The target is small ribosomal subunit protein bS6 from Chlamydiota.

Target sequence: MKKKTGQLYEGAYVFSVTLSEDARRKALEKVTSGITNYGGEVLKIHDQGRKKLAYTIRGAREGYYYFIYFTVAPEAIAELWREYHLNEDLLRFMTLKASAVKEVLEFATLPE

Starting minibinder sequence: QSDKEKLDEKIQEEIKKAEPYLKDDDPYIPHAINVKFKDSKGKEYTYRVYFQKDKNGKWEVLLLLAEKQ

In silico complex, binder last:
Amino acid sequence: MKKKTGQLYEGAYVFSVTLSEDARRKALEKVTSGITNYGGEVLKIHDQGRKKLAYTIRGAREGYYYFIYFTVAPEAIAELWREYHLNEDLLRFMTLKASAVKEVLEFATLPE
Amino acid sequence: QSDKEKLDEKIQEEIKKAEPYLKDDDPYIPHAINVKFKDSKGKEYTYRVYFQKDKNGKWEVLLLLAEKQ
């Protein structure tokens, strides 16, 4: 059991729908590797599938949504932000502090 | 006024109500709230709204998802 614990976070990641299935898996691995490269631990990945965006991002109207619960030292958040900001496969990403890992996470389609 | 326009207005109202209770702004960590909304057909939703203050001090919605019941 590790004695050092990082802060728990919930990350939301939206990938371009133009990615092939294989390219999307590699893009997800890049995101999770970023976390582990900074000494963090991925606890749970929720694949939310292909969903509409609330508004267009770089011409895209849909994206592949993933939510990841992970721990990492708070100092790494800025570094992860910089890495993800440069990642062209990510249409959008965000990180929130979390109090618990949600074992079930489901979302419905946005209204028109 | 469309359901989307009504929802956008409701979201801004709820963000304003939450504003006094938000913790320190971190440029790398946005905020999230849940917003209840009833569409024009009477169906109720709980939306998870991720938002952040932009350079001009205006609240920007980054991601919007409807939670299943």
């Amino acid at each position: 059991m590790k004695k050092k614990t990082g802060q728990l976070y919930e990350g939301a990641y939206v990938f371009s729908v133009t990615l092939s299935e294989d390219a999307r898996r590699k893009a997800l691995e890049k995101v999770t590797s970023g976390i582990t490269n900074y000494g963090g631990e991925v606890l749970k990945i929720h694949d939310q599938g292909r969903k509409k965006l609330a508004y267009t991002i770089r011409g895209a109207r849909e994206g592949y949504y993933y939510f990841i619960y992970f721990t990492v030292a708070p100092e790494a958040i800025a570094e992860l932000w910089r890495e993800y900001h440069l990642n062209e496969d990510l249409l959008r990403f965000m990180t929130l502090k979390a109090s618990a890992v949600k074992e079930v996470l489901e979302f419905a389609t946005l209204p028109e | 006024q469309s359901d989307k326009e009504k929802l956008d207005e409701k979201i801004q109202e709820e963000i304003k109500k939450a504003e006094p209770y938000l913790k320190d702004d971190d440029p790398y960590i946005p905020h999230a709230i849940n917003v209840k909304f009833k569409d024009s057909k009477g169906k109720e939703y709980t939306y998870r709204v991720y938002f952040q203050k932009d350079k001009n001090g205006k609240w920007e919605v980054l991601l919007l998802l409807a939670e299943k019941q």

All structures and effects on binding described here are computational predictions, not measurements.

The substitution E9K is predicted to be neutral for binding relative to the baseline, the best design so far, which at this point is the starting sequence. Binder position 9 lies in the first helix, and neither glutamate nor lysine makes steady contact with the target. A salt bridge appears between binder D24 and target K97 without changing the outcome, and E9 is kept.

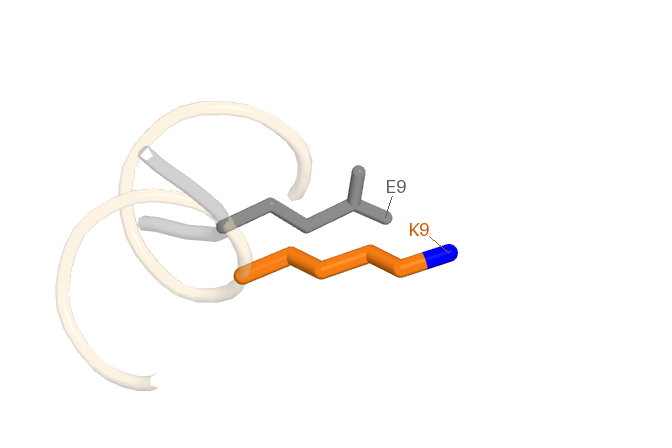
E9K, with no target residue close enough to draw; close-ups show the old side chain in gray, the new one in orange and target residues in blue. Throughout, dashed lines are the polar contacts of just the one model drawn; the text counts only contacts that most of the models share.

Carrying A66P, the binder is predicted to interact more strongly than the baseline does. A66, in the third strand, forms a backbone hydrogen bond with target A108. Proline preserves this bond and also rests against target A108 and L110, and that added nonpolar contact plausibly outweighs the loss of contact between binder P30 and target L96. A66P enters the baseline.

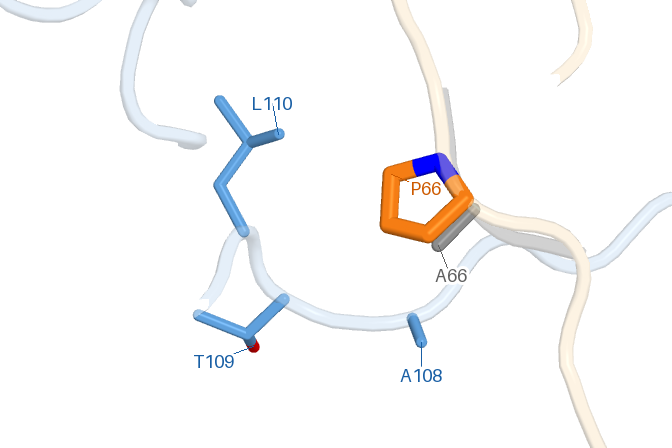
A66P with target A108, T109 and L110.

Relative to the baseline, P30A is expected to bind far better. In this binder loop, proline touches only target M94, whereas alanine reaches both M94 and L96 and forms a backbone hydrogen bond with target T95. Replacing proline frees a backbone NH and removes a ring, which may let the loop settle against the target strand. Binder I29 loses contact with target I77, but the large gain carries P30A forward.

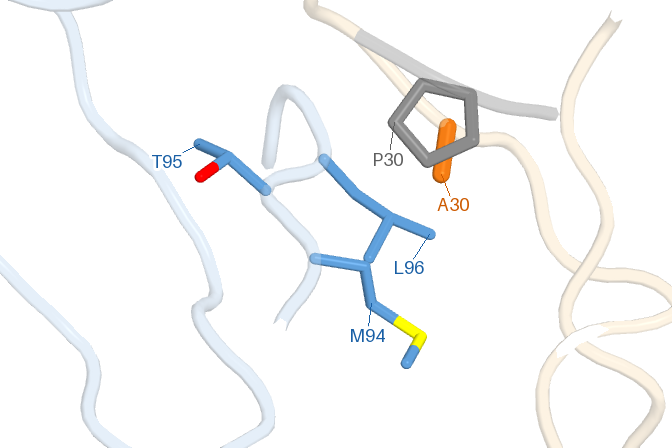
P30A with target M94, T95 and L96.

The sequence containing I29F/Y47H is predicted to bind more loosely. Binder I29, in the same loop, lies against target Y9 and T95, and phenylalanine extends this to I77, L96 and K97. In the second strand, binder Y47 grazes target L110 and P111, while histidine grazes only L110. The broader contacts at position 29 do not explain the decline, which cannot be assigned to either substitution. Neither is kept.

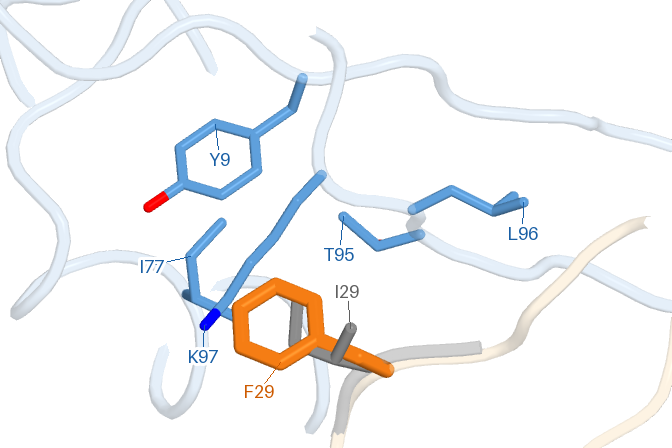
I29F with target Y9, I77, T95, L96 and K97.

In the I29N/A30V variant, the modelled association is weaker than in the baseline. Asparagine gives up the contacts of I29 with target Y9 and T95 and makes no steady ones of its own. Valine still touches target M94 and L96 but lacks the backbone hydrogen bond to T95. Either loss could loosen the loop, and a new salt bridge from binder D25 to target K97 does not make up the difference. The baseline stands.

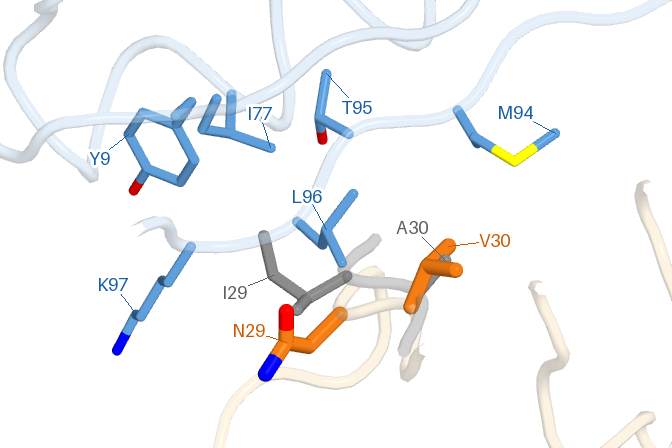
I29N/A30V with target Y9, I77, M94, T95, L96 and K97.

A30L is predicted to make the binder far looser. Leucine retains the backbone bond to target T95 and the contact with M94, but no longer touches L96. Elsewhere, binder Y45 loses its contact with target P111, and binder L62 its packing against target R92. The backbone bond is evidently not sufficient, and the site probably accommodates a methyl group better than a bulky side chain. A30 is retained.

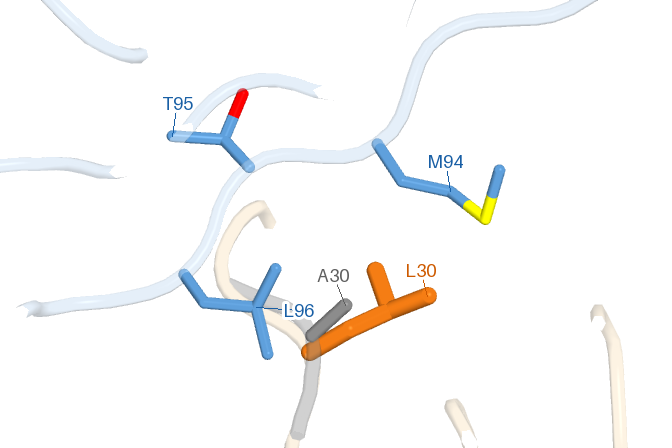
A30L with target M94, T95 and L96.

The computed effect of Y28V/L65R on binding is strongly unfavorable. Binder Y28 lies against A78 and W81 of a target helix, and the smaller valine reaches only W81. Binder L65, in the third strand, sits among the target aromatics Y65, F67 and F107; arginine exchanges Y65 for L105 and brings a charge into this nonpolar patch. Nearby, binder V61 and L63 lose target Y55 and V14, respectively. Either substitution could be responsible, and both are discarded.

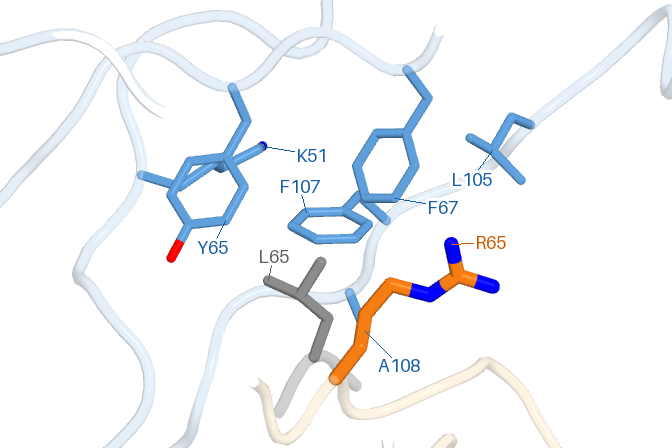
L65R with target K51, Y65, F67, L105, F107 and A108.

With Y45F/L65N, the predicted interaction is weaker than that of the baseline. Binder position 45, in the second strand, touches target P111 with or without its hydroxyl. Asparagine at 65 keeps only F107 of the target's aromatic patch, and the backbone bond between binder K68 and target E106 disappears. The short, polar asparagine is the likelier cause, although it is not tested alone. The pair is not adopted.

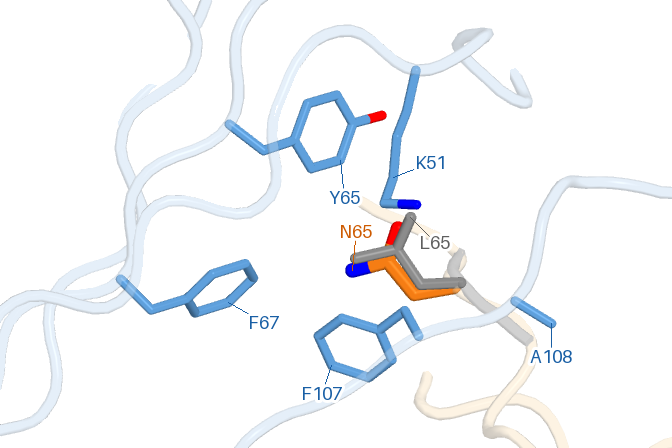
L65N with target K51, Y65, F67, F107 and A108.

D26N is expected to bind about as well as the baseline. This binder loop position has no steady contact with the target as either aspartate or asparagine, which is consistent with its charge mattering little. The baseline is unchanged.

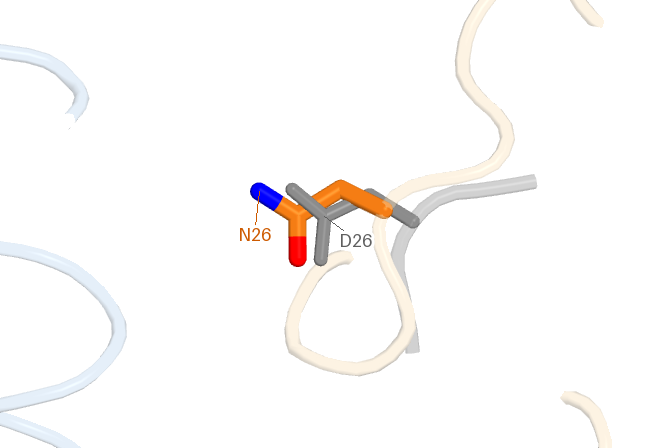
D26N, with no target residue close enough to draw.

The sequence containing E9K, now on the P30A/A66P background, binds with about the same predicted tightness as the baseline. The helix position again makes no steady target contact, and binder K68 loses its contact with target F107 at no evident cost. E9 stays.

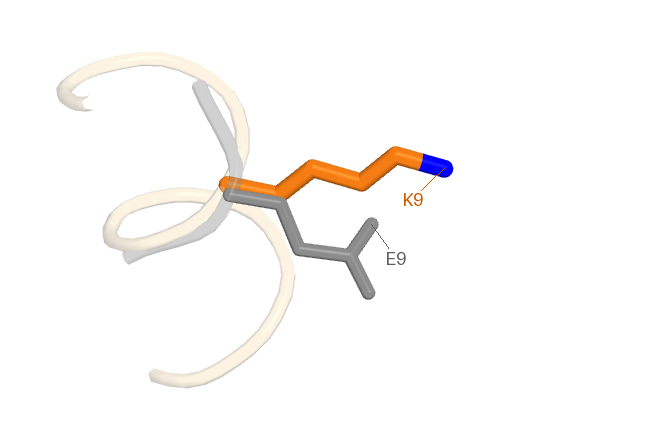
E9K, with no target residue near enough to be shown.

In the P66L variant, the computed association is about as strong as in the baseline. Proline here touches target A108, T109 and L110. Leucine trades T109 for P111 and keeps the backbone bond to A108, although binder K68 loses its backbone bond to target E106. The tie suggests that the advantage over alanine comes from nonpolar contact with the target's C-terminal tail rather than from proline's rigidity. P66 is retained.

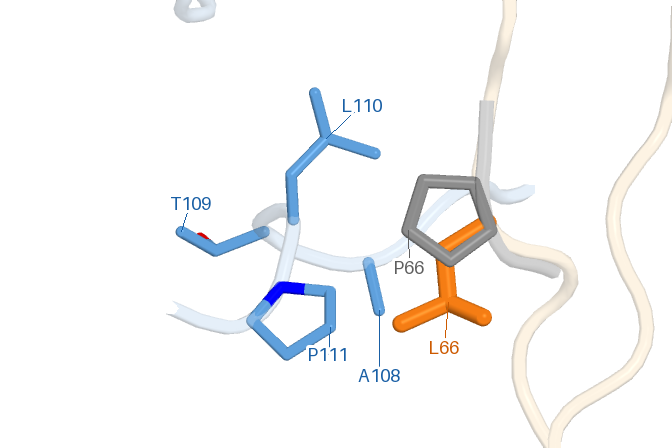
P66L with target A108, T109, L110 and P111.

Y28W/A30L yields a far looser binder in the prediction. Tryptophan keeps the tyrosine's contacts with target A78 and W81 and adds I77, while leucine at 30 again loses target L96. In the third strand, binder L63, L64 and L65 lose target V14, A54 and Y65, respectively. Because A30L alone causes a large decline, it could account for this one, and the effect of Y28W remains unresolved. Neither is carried forward.

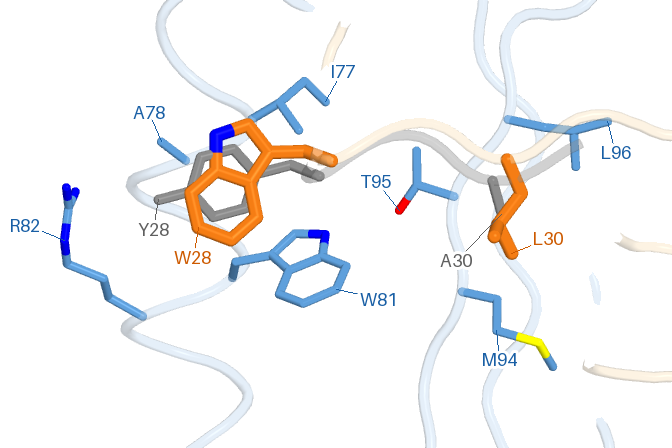
Y28W/A30L with target I77, A78, W81, R82, M94, T95 and L96.

The modelled effect of D24M on binding is neutral. Binder D24, in a loop, forms a salt bridge with target K97, whereas methionine makes no steady contact. The ion pair therefore seems to contribute little, as is common for salt bridges exposed to water. D24 remains in the baseline.

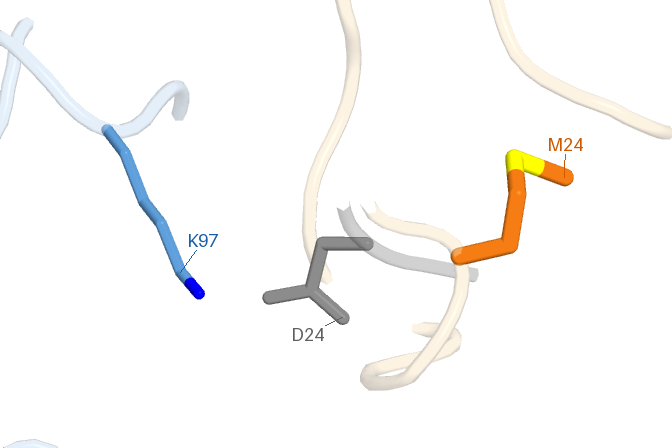
D24M with target K97.

Carrying D26N/E67F, the binder forms a stronger predicted interaction than the baseline. N26 again makes no steady target contact. Binder position 67, just past the third strand, touches target F107 before and after, but now offers an aromatic ring in place of a carboxylate, which plausibly suits this partner better. Binder R48 gains a salt bridge and Y50 a packing contact, both with target E10, while binder K68 loses target F107. Since D26N alone is neutral on the same background, E67F probably supplies the gain. Both enter the baseline.

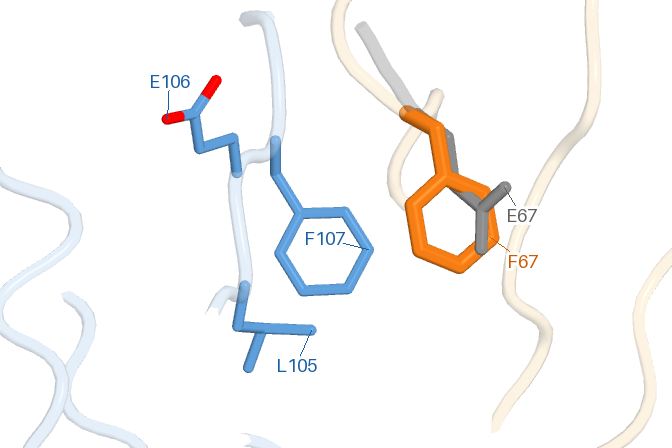
E67F with target L105, E106 and F107.

Relative to this baseline, Y50H is expected to bind worse. Binder Y50, in the second strand, hydrogen-bonds to target E10 and lies against E10, F67, M94 and L96. Histidine keeps the nonpolar partners but loses E10 entirely, presumably because it is too short to stand in for the tyrosine hydroxyl. Binder A30 and L63 also lose target L96 and V14, respectively. Y50 is kept.

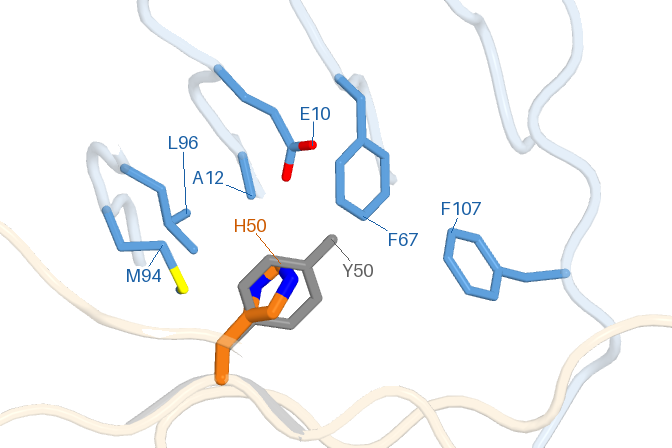
Y50H with target E10, A12, F67, M94, L96 and F107.

The sequence containing A32L is computed to bind more loosely. Binder position 32, in the first strand, only brushes target L96 as either alanine or leucine. The extra bulk adds no contact at this position, while binder A30 loses target L96 and binder P66 loses target T109, suggesting that leucine disturbs the surrounding fit. A32 is retained.

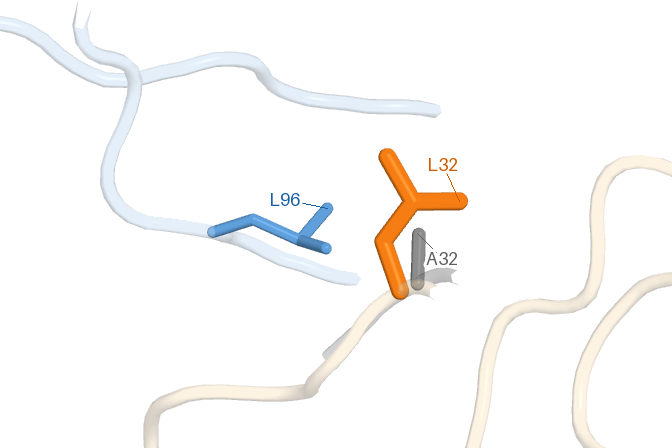
A32L with target L96.

In the V61L variant, the predicted association is about as strong as in the baseline. Binder V61, in the third strand, rests against target Y55, and leucine replaces this packing with a hydrogen bond involving the backbone. Binder A30 loses target M94, and binder R48 approaches the like-charged target K102. These changes have no clear net effect, and V61 stays.

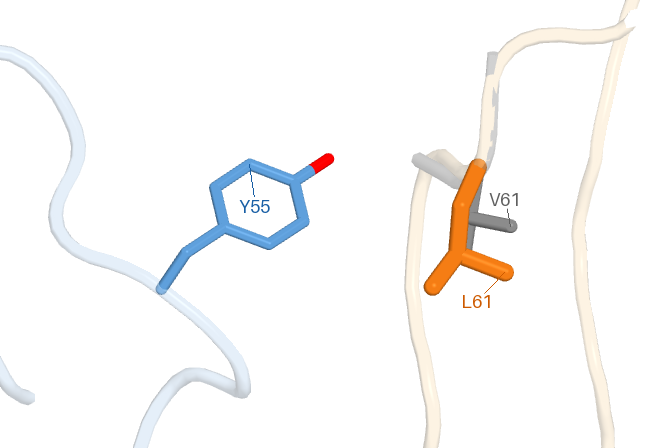
V61L with target Y55.

The best design overall carries D26N/P30A/A66P/E67F. It is predicted to bind far better than the starting design, and its interface is modelled with confidence.

Final sequence: QSDKEKLDEKIQEEIKKAEPYLKDDNPYIAHAINVKFKDSKGKEYTYRVYFQKDKNGKWEVLLLLPFKQ

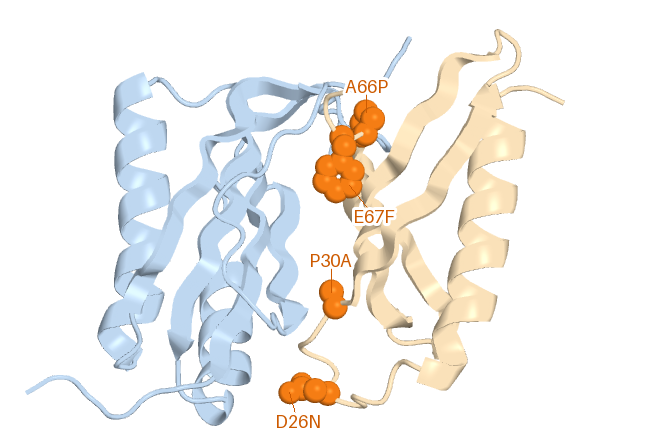
The final complex, with the target in pale blue, the binder in pale orange and the side chains that differ from the start as orange spheres.

Against bS6, the predictions favor a largely nonpolar interface secured by backbone hydrogen bonds. Binder position 30 is best served by a small residue, alanine, that fits against target M94 and L96 and bonds to the T95 backbone. Proline or leucine there, and leucine at nearby position 32, are disfavored. Binder Y28 and I29 cover target A78, W81, Y9 and T95, and no variant replacing them improves, although each includes a second substitution. At binder position 50, tyrosine is preferred to histidine, apparently because it reaches target E10 as well as the adjacent nonpolar surface.

Along the third strand, binder L62 and L63 contact target R92, M94, V14 and Y65 and are never varied. Leucine at binder position 65 suits target Y65, F67 and F107, and arginine and asparagine there appear only in variants predicted to be weaker. The target's tail favors proline or leucine at binder position 66, with a backbone bond to A108, and probably an aromatic residue at 67 beside F107. Charge changes at binder positions 9, 24 and 26 make little predicted difference on their own. Nor is the salt bridge from binder R48 to target E10 a reliable guide, since it appears in both stronger and weaker predicted binders.